The target is a bacterial protein-glutamate methylesterase.

Target sequence: MSGRPVHRQFDAIVIGASAGGVMALQALLSHLPADLPMPVLVVLHLPRDRTSHLAELMDARCALPVREADDKQPLHAGTVTIAPPDYHLLVETRDSLALSMDAPVLFSRPAIDPLFESAADVFAERLLAILLTGASSDGSAGVAAVRAAGGTAWIQLPDDAASPLMPASALAHAGADAVLTLQAICSRLEAFHP

Starting binder sequence: RDEVADRLIEEVARDLRENPDNPDDAYYDIAEGALFADDEQWDELAEVFIDHKAGSFDELLEEIDELIAGAESAGEPEYAEQARRRRARFEAAR

In silico complex, binder last:
């Protein structure tokens, strides 16, 4: 019983970012082990009006598959799934996700809060949520929901973030289970082997 | 991936053609390509932008520079260095 690695308590990882998030996400994804035993779901705010090719470009450079979500897609361990433009990415069940056209959050769709809140409802204490650099308070309510459900929230240290508003807002609103530099987050994730 | 590469290049060309004064989506795609694309994709992306003579080189370079700074901040110097080398092609064509 004692001595189990901390990462084996998690069945899913959710990640949110906006301004400065492209490179923060790339750094994070490049440190995930190739045998990661859980799904990773991402909301990244981009200043785009159409489908981004970023997921395909990252897929070519990462050990794990990186894909944009399709509606009603099964949730797969060892896969990184990024929310598409103009839809909220939600966790529907432990084995499925859904896309929603519900109203934007802070003028954003996708938004971080819907992903984090729906994942918290499903995964509860087995959820790891990571909030990175960004320029809005989206994610603050999501972090609160994750922690209230018994899940774990890591927030990027605001002084380490390219844009500190998002991590600072969430830390002030919800607190965190850890406040970490991006490098420290990446170092912890490197140990997430089965 | 060859199909993805062809689609990216075609969408950039379309955005430059249809939005010659403000091809924002093309700027973002090219800037991300400067960091992440393979050499063949990059050569095609850069050629499409230069040949269309649409948009602003200054705005494109600002987007590339923002991502370079982000790569440095994220501890990813190899991506930053690649993008710097690729950026030089636009300086030469300016």

Every structure and binding outcome here comes from prediction, and nothing has been measured.

## Variant 1

Q: What happens on changing glutamate 32 to glutamine in the binder's second helix?

A: The predicted effect is strongly negative, so the starting sequence remains the working design. Glu32 forms a salt bridge with target Arg48 and rests against target Leu54. Glutamine keeps the Leu54 contact but has no charge for the bridge. Giving up that pairing, with little in return, probably explains the loss.

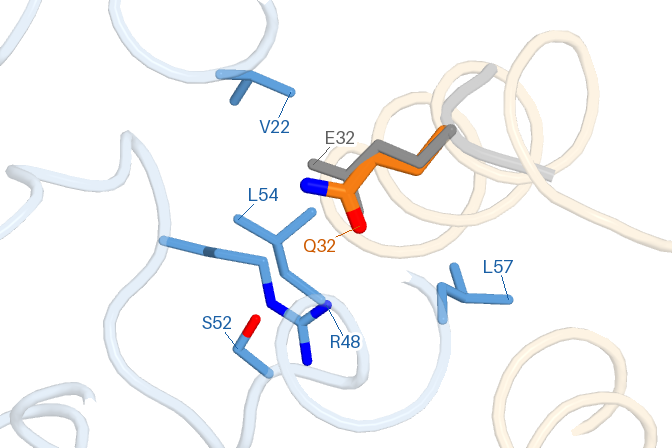
Binder glutamate 32 (gray) to glutamine (orange), with target residues in blue, including Arg48 and Leu54. Each close-up shows one of several predicted models, with close polar atoms joined by dashes; the text counts only contacts that most of the models share.

## Variant 2

Q: How does the binder respond to leucine 8 to methionine, in its first helix?

A: This substitution is predicted to improve binding and enters the working design. Leu8 touches target His53, whereas Met8 also reaches target Leu57. The longer, more flexible side chain seems to cover more of the target's nonpolar surface.

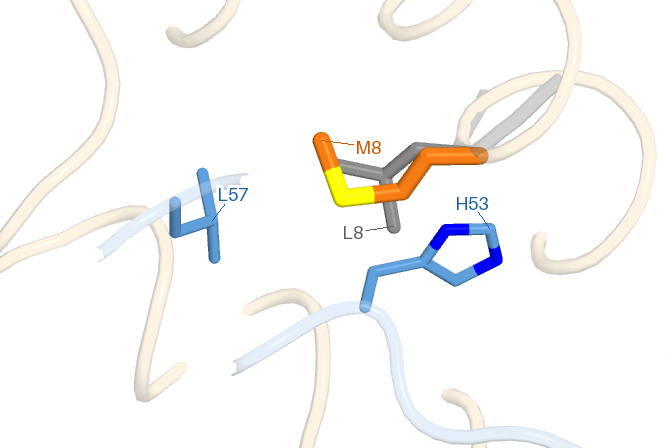
Binder leucine 8 to methionine, beside target His53 and Leu57.

## Variant 3

Q: What about glutamate 76 to leucine, in a binder loop?

A: Leucine is predicted to be helpful and is kept. Glu76 lies against target Met23 and Ala27 without forming a salt bridge, while Leu76 settles against target Gln26 and Ala27. A hydrocarbon side chain plausibly suits this uncharged patch better than a carboxylate, which is costly to shield from water.

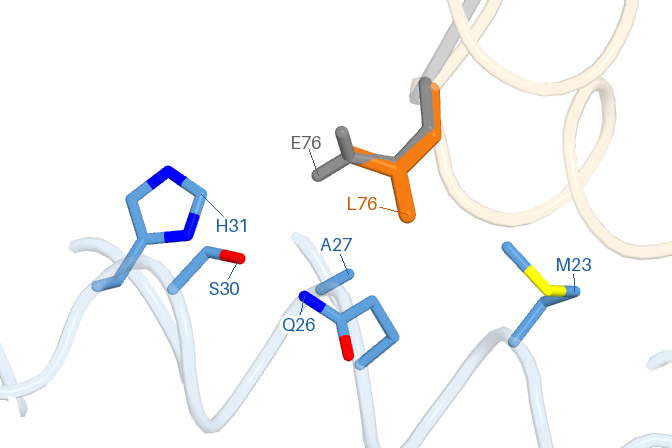
Binder glutamate 76 to leucine, near target Met23, Gln26 and Ala27.

## Variant 4

Q: What follows from leucine 35 to threonine in the binder's second helix?

A: It is predicted to be very damaging and is discarded. Leu35 leans on target Met23, but with threonine the binder cannot be placed reliably on the target. A shorter, more polar residue may cover Met23 poorly, and threonine is also less favorable in a helix.

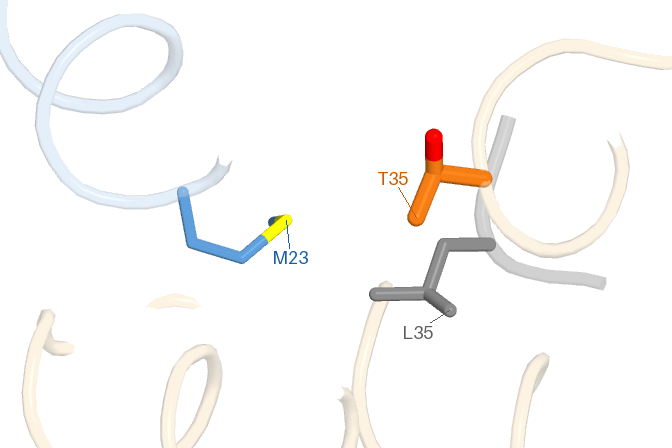
Binder leucine 35 to threonine near target Met23, with the variant superimposed on the earlier design's pose.

## Variant 5

Q: How does asparagine 22 to aspartate, in a binder loop, fare?

A: The predicted effect is roughly neutral, and the working design keeps Asn22. Neither side chain makes lasting contact with the target, so the added charge presumably has little to act on.

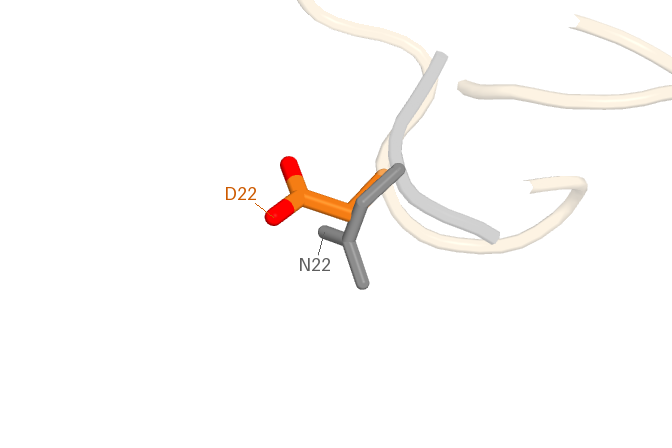
Binder asparagine 22 to aspartate, with no target residue near enough to show.

## Variant 6

Q: What does alanine 69 to arginine do in the binder's fourth helix?

A: It is predicted to be harmless but brings no clear gain, so Ala69 stays. Neither residue engages the target consistently, which may be why a much larger, charged side chain makes so little difference.

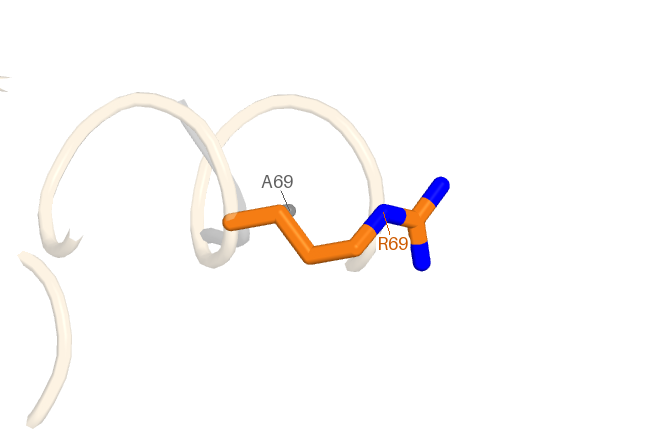
Binder alanine 69 to arginine, with the target too distant to be drawn.

## Variant 7

Q: What if the binder takes glycine 33 to leucine and leucine 35 to methionine in its second helix, plus leucine 67 to phenylalanine and alanine 71 to valine in its fourth?

A: The set is predicted to impair binding severely and is dropped. Met35 keeps leucine's contact with target Met23 and adds target Val22. However, Phe67 loses target Val22, Val71 loses target Met23, and Leu33 gives up glycine's faint contact with target Leu57.

The binder also shifts on the target, and its Glu11 and Asp15 lose their salt bridges to target Arg50. Added bulk may spoil a close fit, though no single substitution can be blamed.

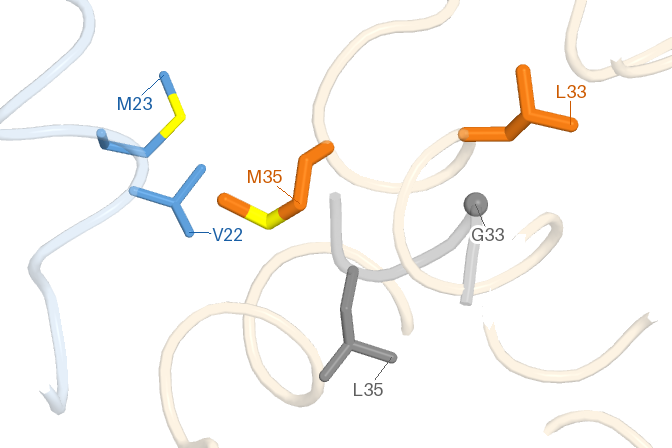
Binder leucine 35 to methionine and glycine 33 to leucine, with target Val22 and Met23 and the old binder overlaid on the new pose.

## Variant 8

Q: What comes of combining glutamate 11 to serine in the binder's first helix, asparagine 22 to aspartate in a loop, and aspartate 29 to asparagine and glutamate 32 to leucine in its second helix?

A: The predicted effect is positive, and all four join the working design. Previously, binder Glu11, Asp29 and Glu32 form salt bridges with target Arg48, Arg50 or both. Those bridges disappear, as does the one from binder Asp15.

Ser11 preserves a hydrogen bond to target His53. Asn29 sits against His53 and hydrogen-bonds to the target backbone at Thr51 and His53. Leu32 holds on to target Leu54 and adds Leu57, while binder Asp22 stays out of contact.

Backbone hydrogen bonds and wider nonpolar contact may repay the lost bridges, compensation that glutamine 32 alone lacks. The gain belongs to the group as a whole.

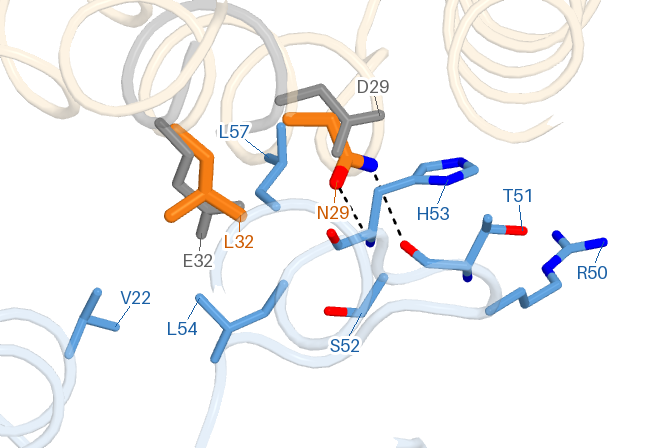
Binder aspartate 29 to asparagine and glutamate 32 to leucine, facing target Thr51, His53, Leu54 and Leu57.

## Variant 9

Q: What is the effect of phenylalanine 36 to glutamate in the binder's second helix?

A: It is predicted to be very harmful, and Phe36 stays. The ring nestles among target Val22, Met23, Gln26, Leu57 and Met58. Glutamate retains only Leu57 from that group, along with a backbone hydrogen bond to target Arg61. It gains a salt bridge to Arg61, but this apparently cannot make up for vacating a largely hydrophobic pocket.

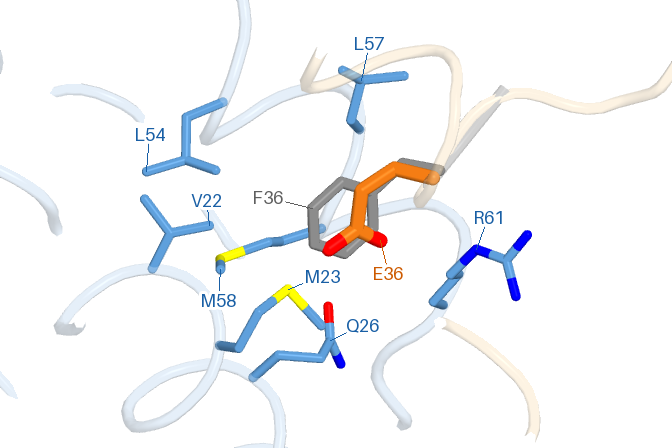
Binder phenylalanine 36 to glutamate, among target Val22, Met23, Leu57, Met58 and Arg61.

## Variant 10

Q: And binder phenylalanine 36 to tryptophan?

A: Tryptophan is predicted to impair binding and is not adopted. It keeps phenylalanine's contacts and also presses against target Leu54 and Arg61. Yet binder Tyr79 loses its hydrogen bond to target Gln26, and binder Asn29 no longer rests against target His53. The larger ring may gain its own contacts by unsettling others.

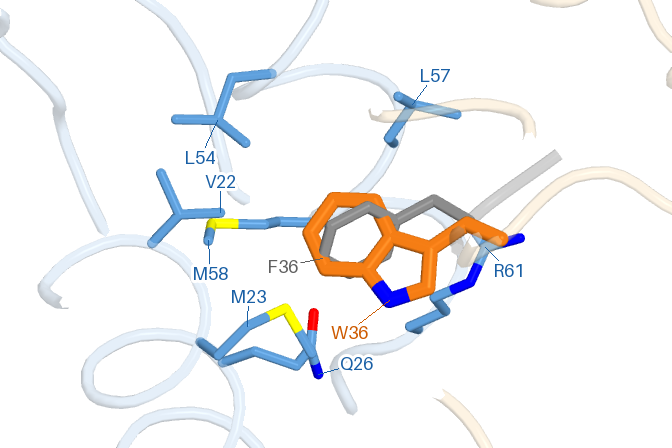
Binder phenylalanine 36 to tryptophan, with target Met23, Gln26, Leu54, Leu57 and Arg61.

## Variant 11

Q: How does the binder fare with methionine 8 to leucine, serine 11 to glutamine and arginine 17 to glutamate in its first helix, plus leucine 67 to phenylalanine in its fourth?

A: The predicted effect is negative, leaving the working design unchanged. Leu8 loses target Leu57, and Gln11 touches target His53 without serine's hydrogen bond. Binder Asn29 also loses its bonds to the target backbone. Position 17 stays out of contact, and Phe67 meets target Val22 as leucine does. Weaker contacts around target His53 and Leu57 are a likely cause, consistent with the earlier preference for Met8.

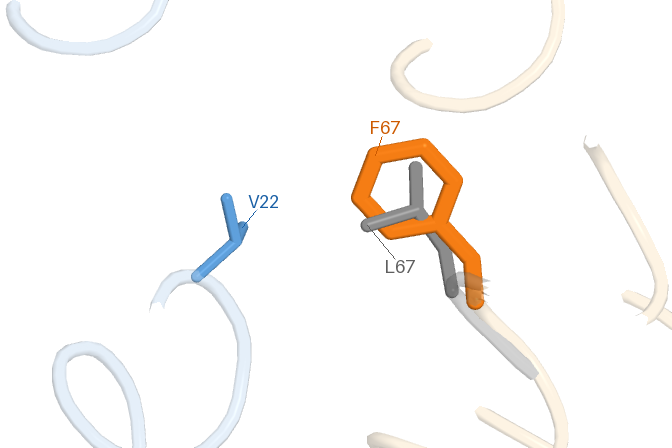
Binder leucine 67 to phenylalanine, next to target Val22.

## Variant 12

Q: What results from valine 4 to isoleucine and arginine 7 to glutamine in the binder's first helix, alanine 74 to serine in its fourth, and leucine 76 to phenylalanine in the following loop?

A: Together they are predicted to be highly damaging, and none is kept. Ile4 only grazes target Glu56, where valine sits snugly, and Gln7 loses arginine's salt bridge to that residue. Ser74 loosens alanine's contact with target Met23. Phe76 keeps target Ala27 but trades Gln26 for Met23 and Leu182. Binder Tyr28, Phe36 and Leu67 lose nonpolar contacts too, so the harm may be spread across the interface.

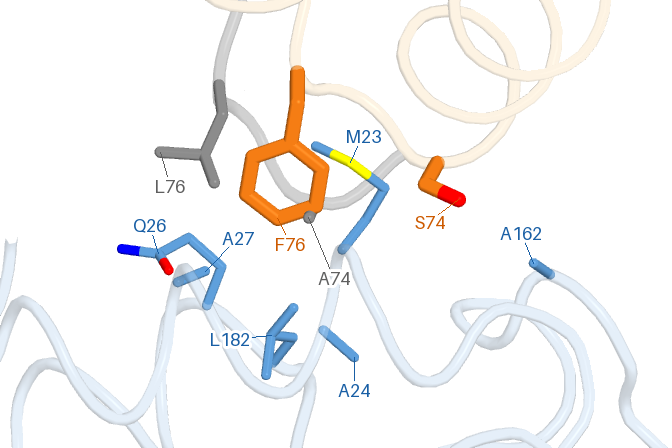
Binder leucine 76 to phenylalanine and alanine 74 to serine, near target Met23, Ala27, Ala162 and Leu182.

## Variant 13

Q: What happens with tyrosine 28 to phenylalanine in the binder's second helix?

A: The substitution is predicted to be tolerated with little change, and the working design keeps Tyr28. Both rings lie against target Leu46 and Ser52, and phenylalanine also meets target Pro47. This suggests that the tyrosine hydroxyl contributes little.

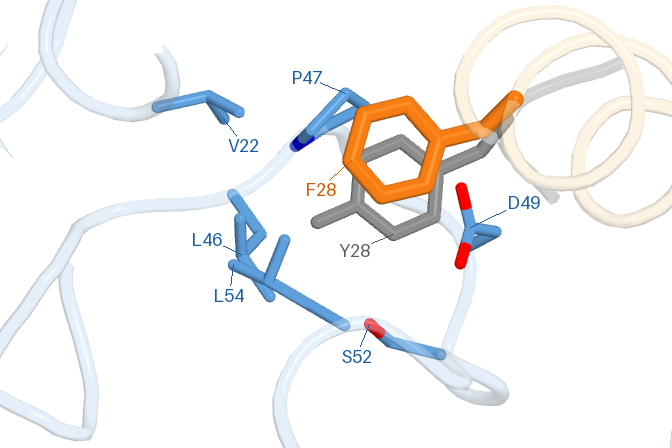
Binder tyrosine 28 to phenylalanine, alongside target Leu46, Pro47 and Ser52.

## Variant 14

Q: How does methionine 8 to glutamine, in the first helix, affect the binder?

A: Glutamine is predicted to be harmful, so Met8 remains. Contact with target His53 survives, but contact with target Leu57 does not. Glutamine is similar in length but polar, while leucine is nonpolar but shorter. The position seems to reward both reach and hydrophobicity.

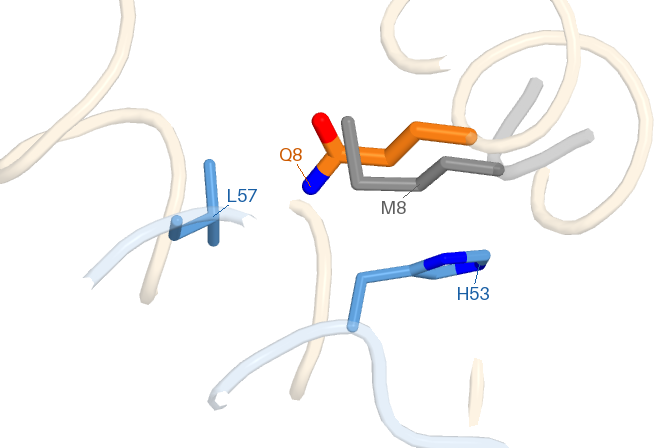
Binder methionine 8 to glutamine, beside target His53 and Leu57.

## Variant 15

Q: What about alanine 37 to aspartate, in the loop after the binder's second helix?

A: This is predicted to impair binding and is set aside. Ala37 lightly brushes target Leu57 and Arg61, while aspartate only skims Arg61 and forms no salt bridge. Farther away, binder Asn29 loses its hydrogen bonds to the target backbone, and binder Tyr28 leaves target Ser52. The local contacts do not explain the result, which may be indirect.

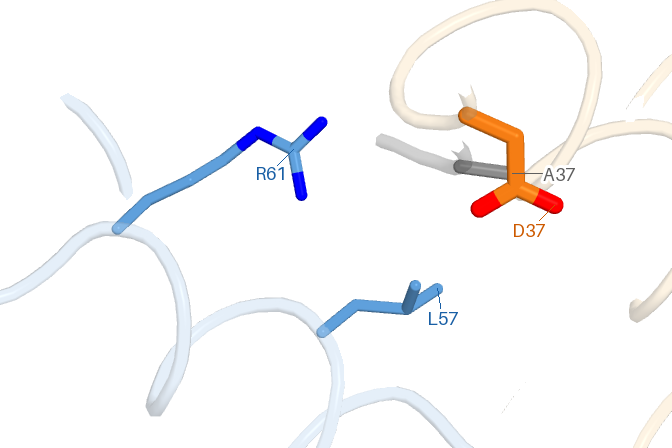
Binder alanine 37 to aspartate, near target Leu57 and Arg61.

## Variant 16

Q: What if tyrosine 28 to aspartate and phenylalanine 36 to leucine, in the binder's second helix, accompany alanine 71 to asparagine and alanine 74 to serine in its fourth?

A: The predicted effect is strongly negative, and the working design stands. Beforehand, Tyr28 covers target Leu46 and Ser52, Phe36 fills the pocket, and both alanines touch target Met23. The variant has no dependable placement, so its contacts are unknown. Removing two rings while adding polar groups probably strips away too much nonpolar surface.

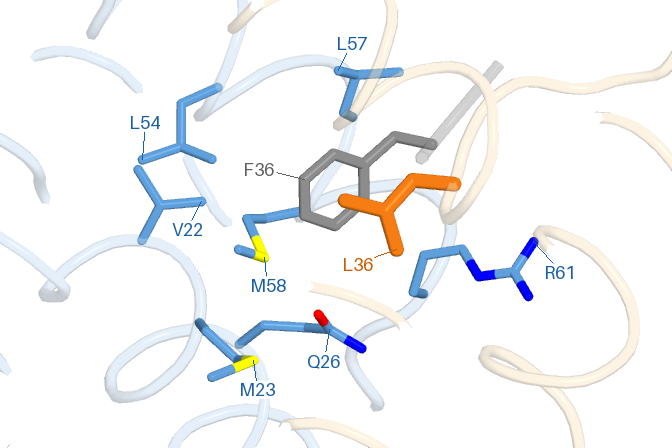
Binder phenylalanine 36 to leucine, with target Val22, Met23, Gln26, Leu57 and Met58.

## Variant 17

Q: How does the binder respond to arginine 1 to aspartate at its N-terminus, aspartate 25 to asparagine in its second helix, and tyrosine 79 to arginine and glutamine 82 to tyrosine in its fifth?

A: The combination is predicted to be very harmful and is not carried forward. Asn25 turns a glancing contact with target Thr51 into a closer one, with a hydrogen bond to its backbone. Position 1 stays out of contact, and Tyr82 loses glutamine's slight touch on target Arg61.

Arg79 still meets target Met23, but it gives up tyrosine's packing and hydrogen bond with target Gln26 and brings a positive charge near Arg61. That loss and repulsion are plausible causes, though Arg79 is not tested alone.

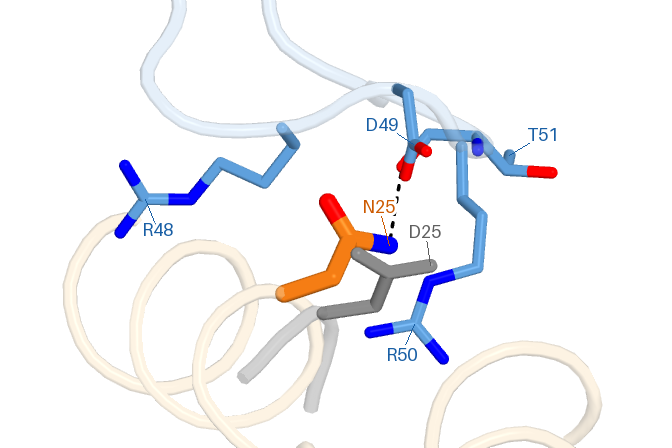
Binder aspartate 25 to asparagine, by target Arg48, Asp49, Arg50 and Thr51.

## Variant 18

Q: What follows from arginine 7 to aspartate in the binder's first helix, tyrosine 28 to glutamate and phenylalanine 36 to tyrosine in its second, and tyrosine 79 to asparagine in its fifth?

A: These are predicted to impair binding greatly and are discarded. No trustworthy bound arrangement emerges, so only the old contacts offer clues. Aspartate could repel target Glu56, the salt-bridge partner of Arg7. The rings that cover target Leu46 and Gln26 from binder positions 28 and 79 are gone, and Tyr36 may push a hydroxyl into the hydrophobic pocket. Their separate effects cannot be told apart.

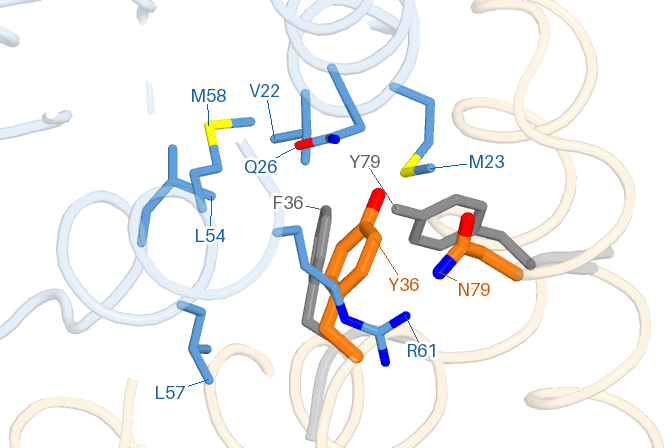
Binder phenylalanine 36 to tyrosine and tyrosine 79 to asparagine, overlaid on the earlier design's pose near target Met23, Gln26 and Arg61.

## The resulting design

The best design overall is variant 8, which is predicted to bind far better than the start and has a confidently modelled interface. It carries Met8 and Leu76 from variants 2 and 3, together with Ser11, Asp22, Asn29 and Leu32.

Final binder sequence: RDEVADRMIESVARDLRENPDDPDDAYYNIALGALFADDEQWDELAEVFIDHKAGSFDELLEEIDELIAGAESAGLPEYAEQARRRRARFEAAR

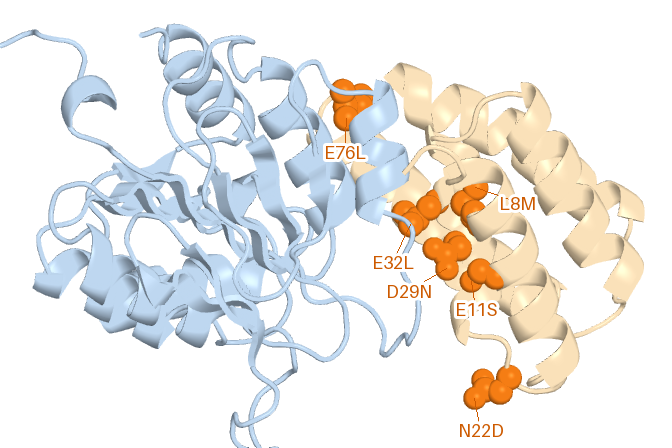
The whole final complex, with the target in pale blue, the binder in pale orange and side chains that differ from the start as orange spheres.

## What this target wants from a binder

The predictions favor a closely fitted nonpolar center. Binder Phe36 occupies the pocket formed by target Val22, Met23, Gln26, Leu57 and Met58, and does better there than glutamate or tryptophan. Single substitutions also support binder Leu35 against target Met23, the long nonpolar Met8 reaching target Leu57, and Leu76 beside target Ala27. At binder position 28, either tyrosine or phenylalanine serves.

Evidence from grouped substitutions is less direct. It favors leucines at binder positions 32 and 67 and small alanines at 71 and 74. It also favors well-matched polar groups around the center: binder Ser11 with target His53, Asn29 with the target backbone at Thr51 and His53, Arg7 with target Glu56, and Tyr79 with target Gln26.

The predictions disfavor polar replacements at the nonpolar contacts, combined added bulk near target Val22 and Met23, aspartate at binder position 37, and probably positive charge beside target Arg61. Salt bridges to target Arg48 and Arg50 appear replaceable, provided that new packing and hydrogen bonds take their place.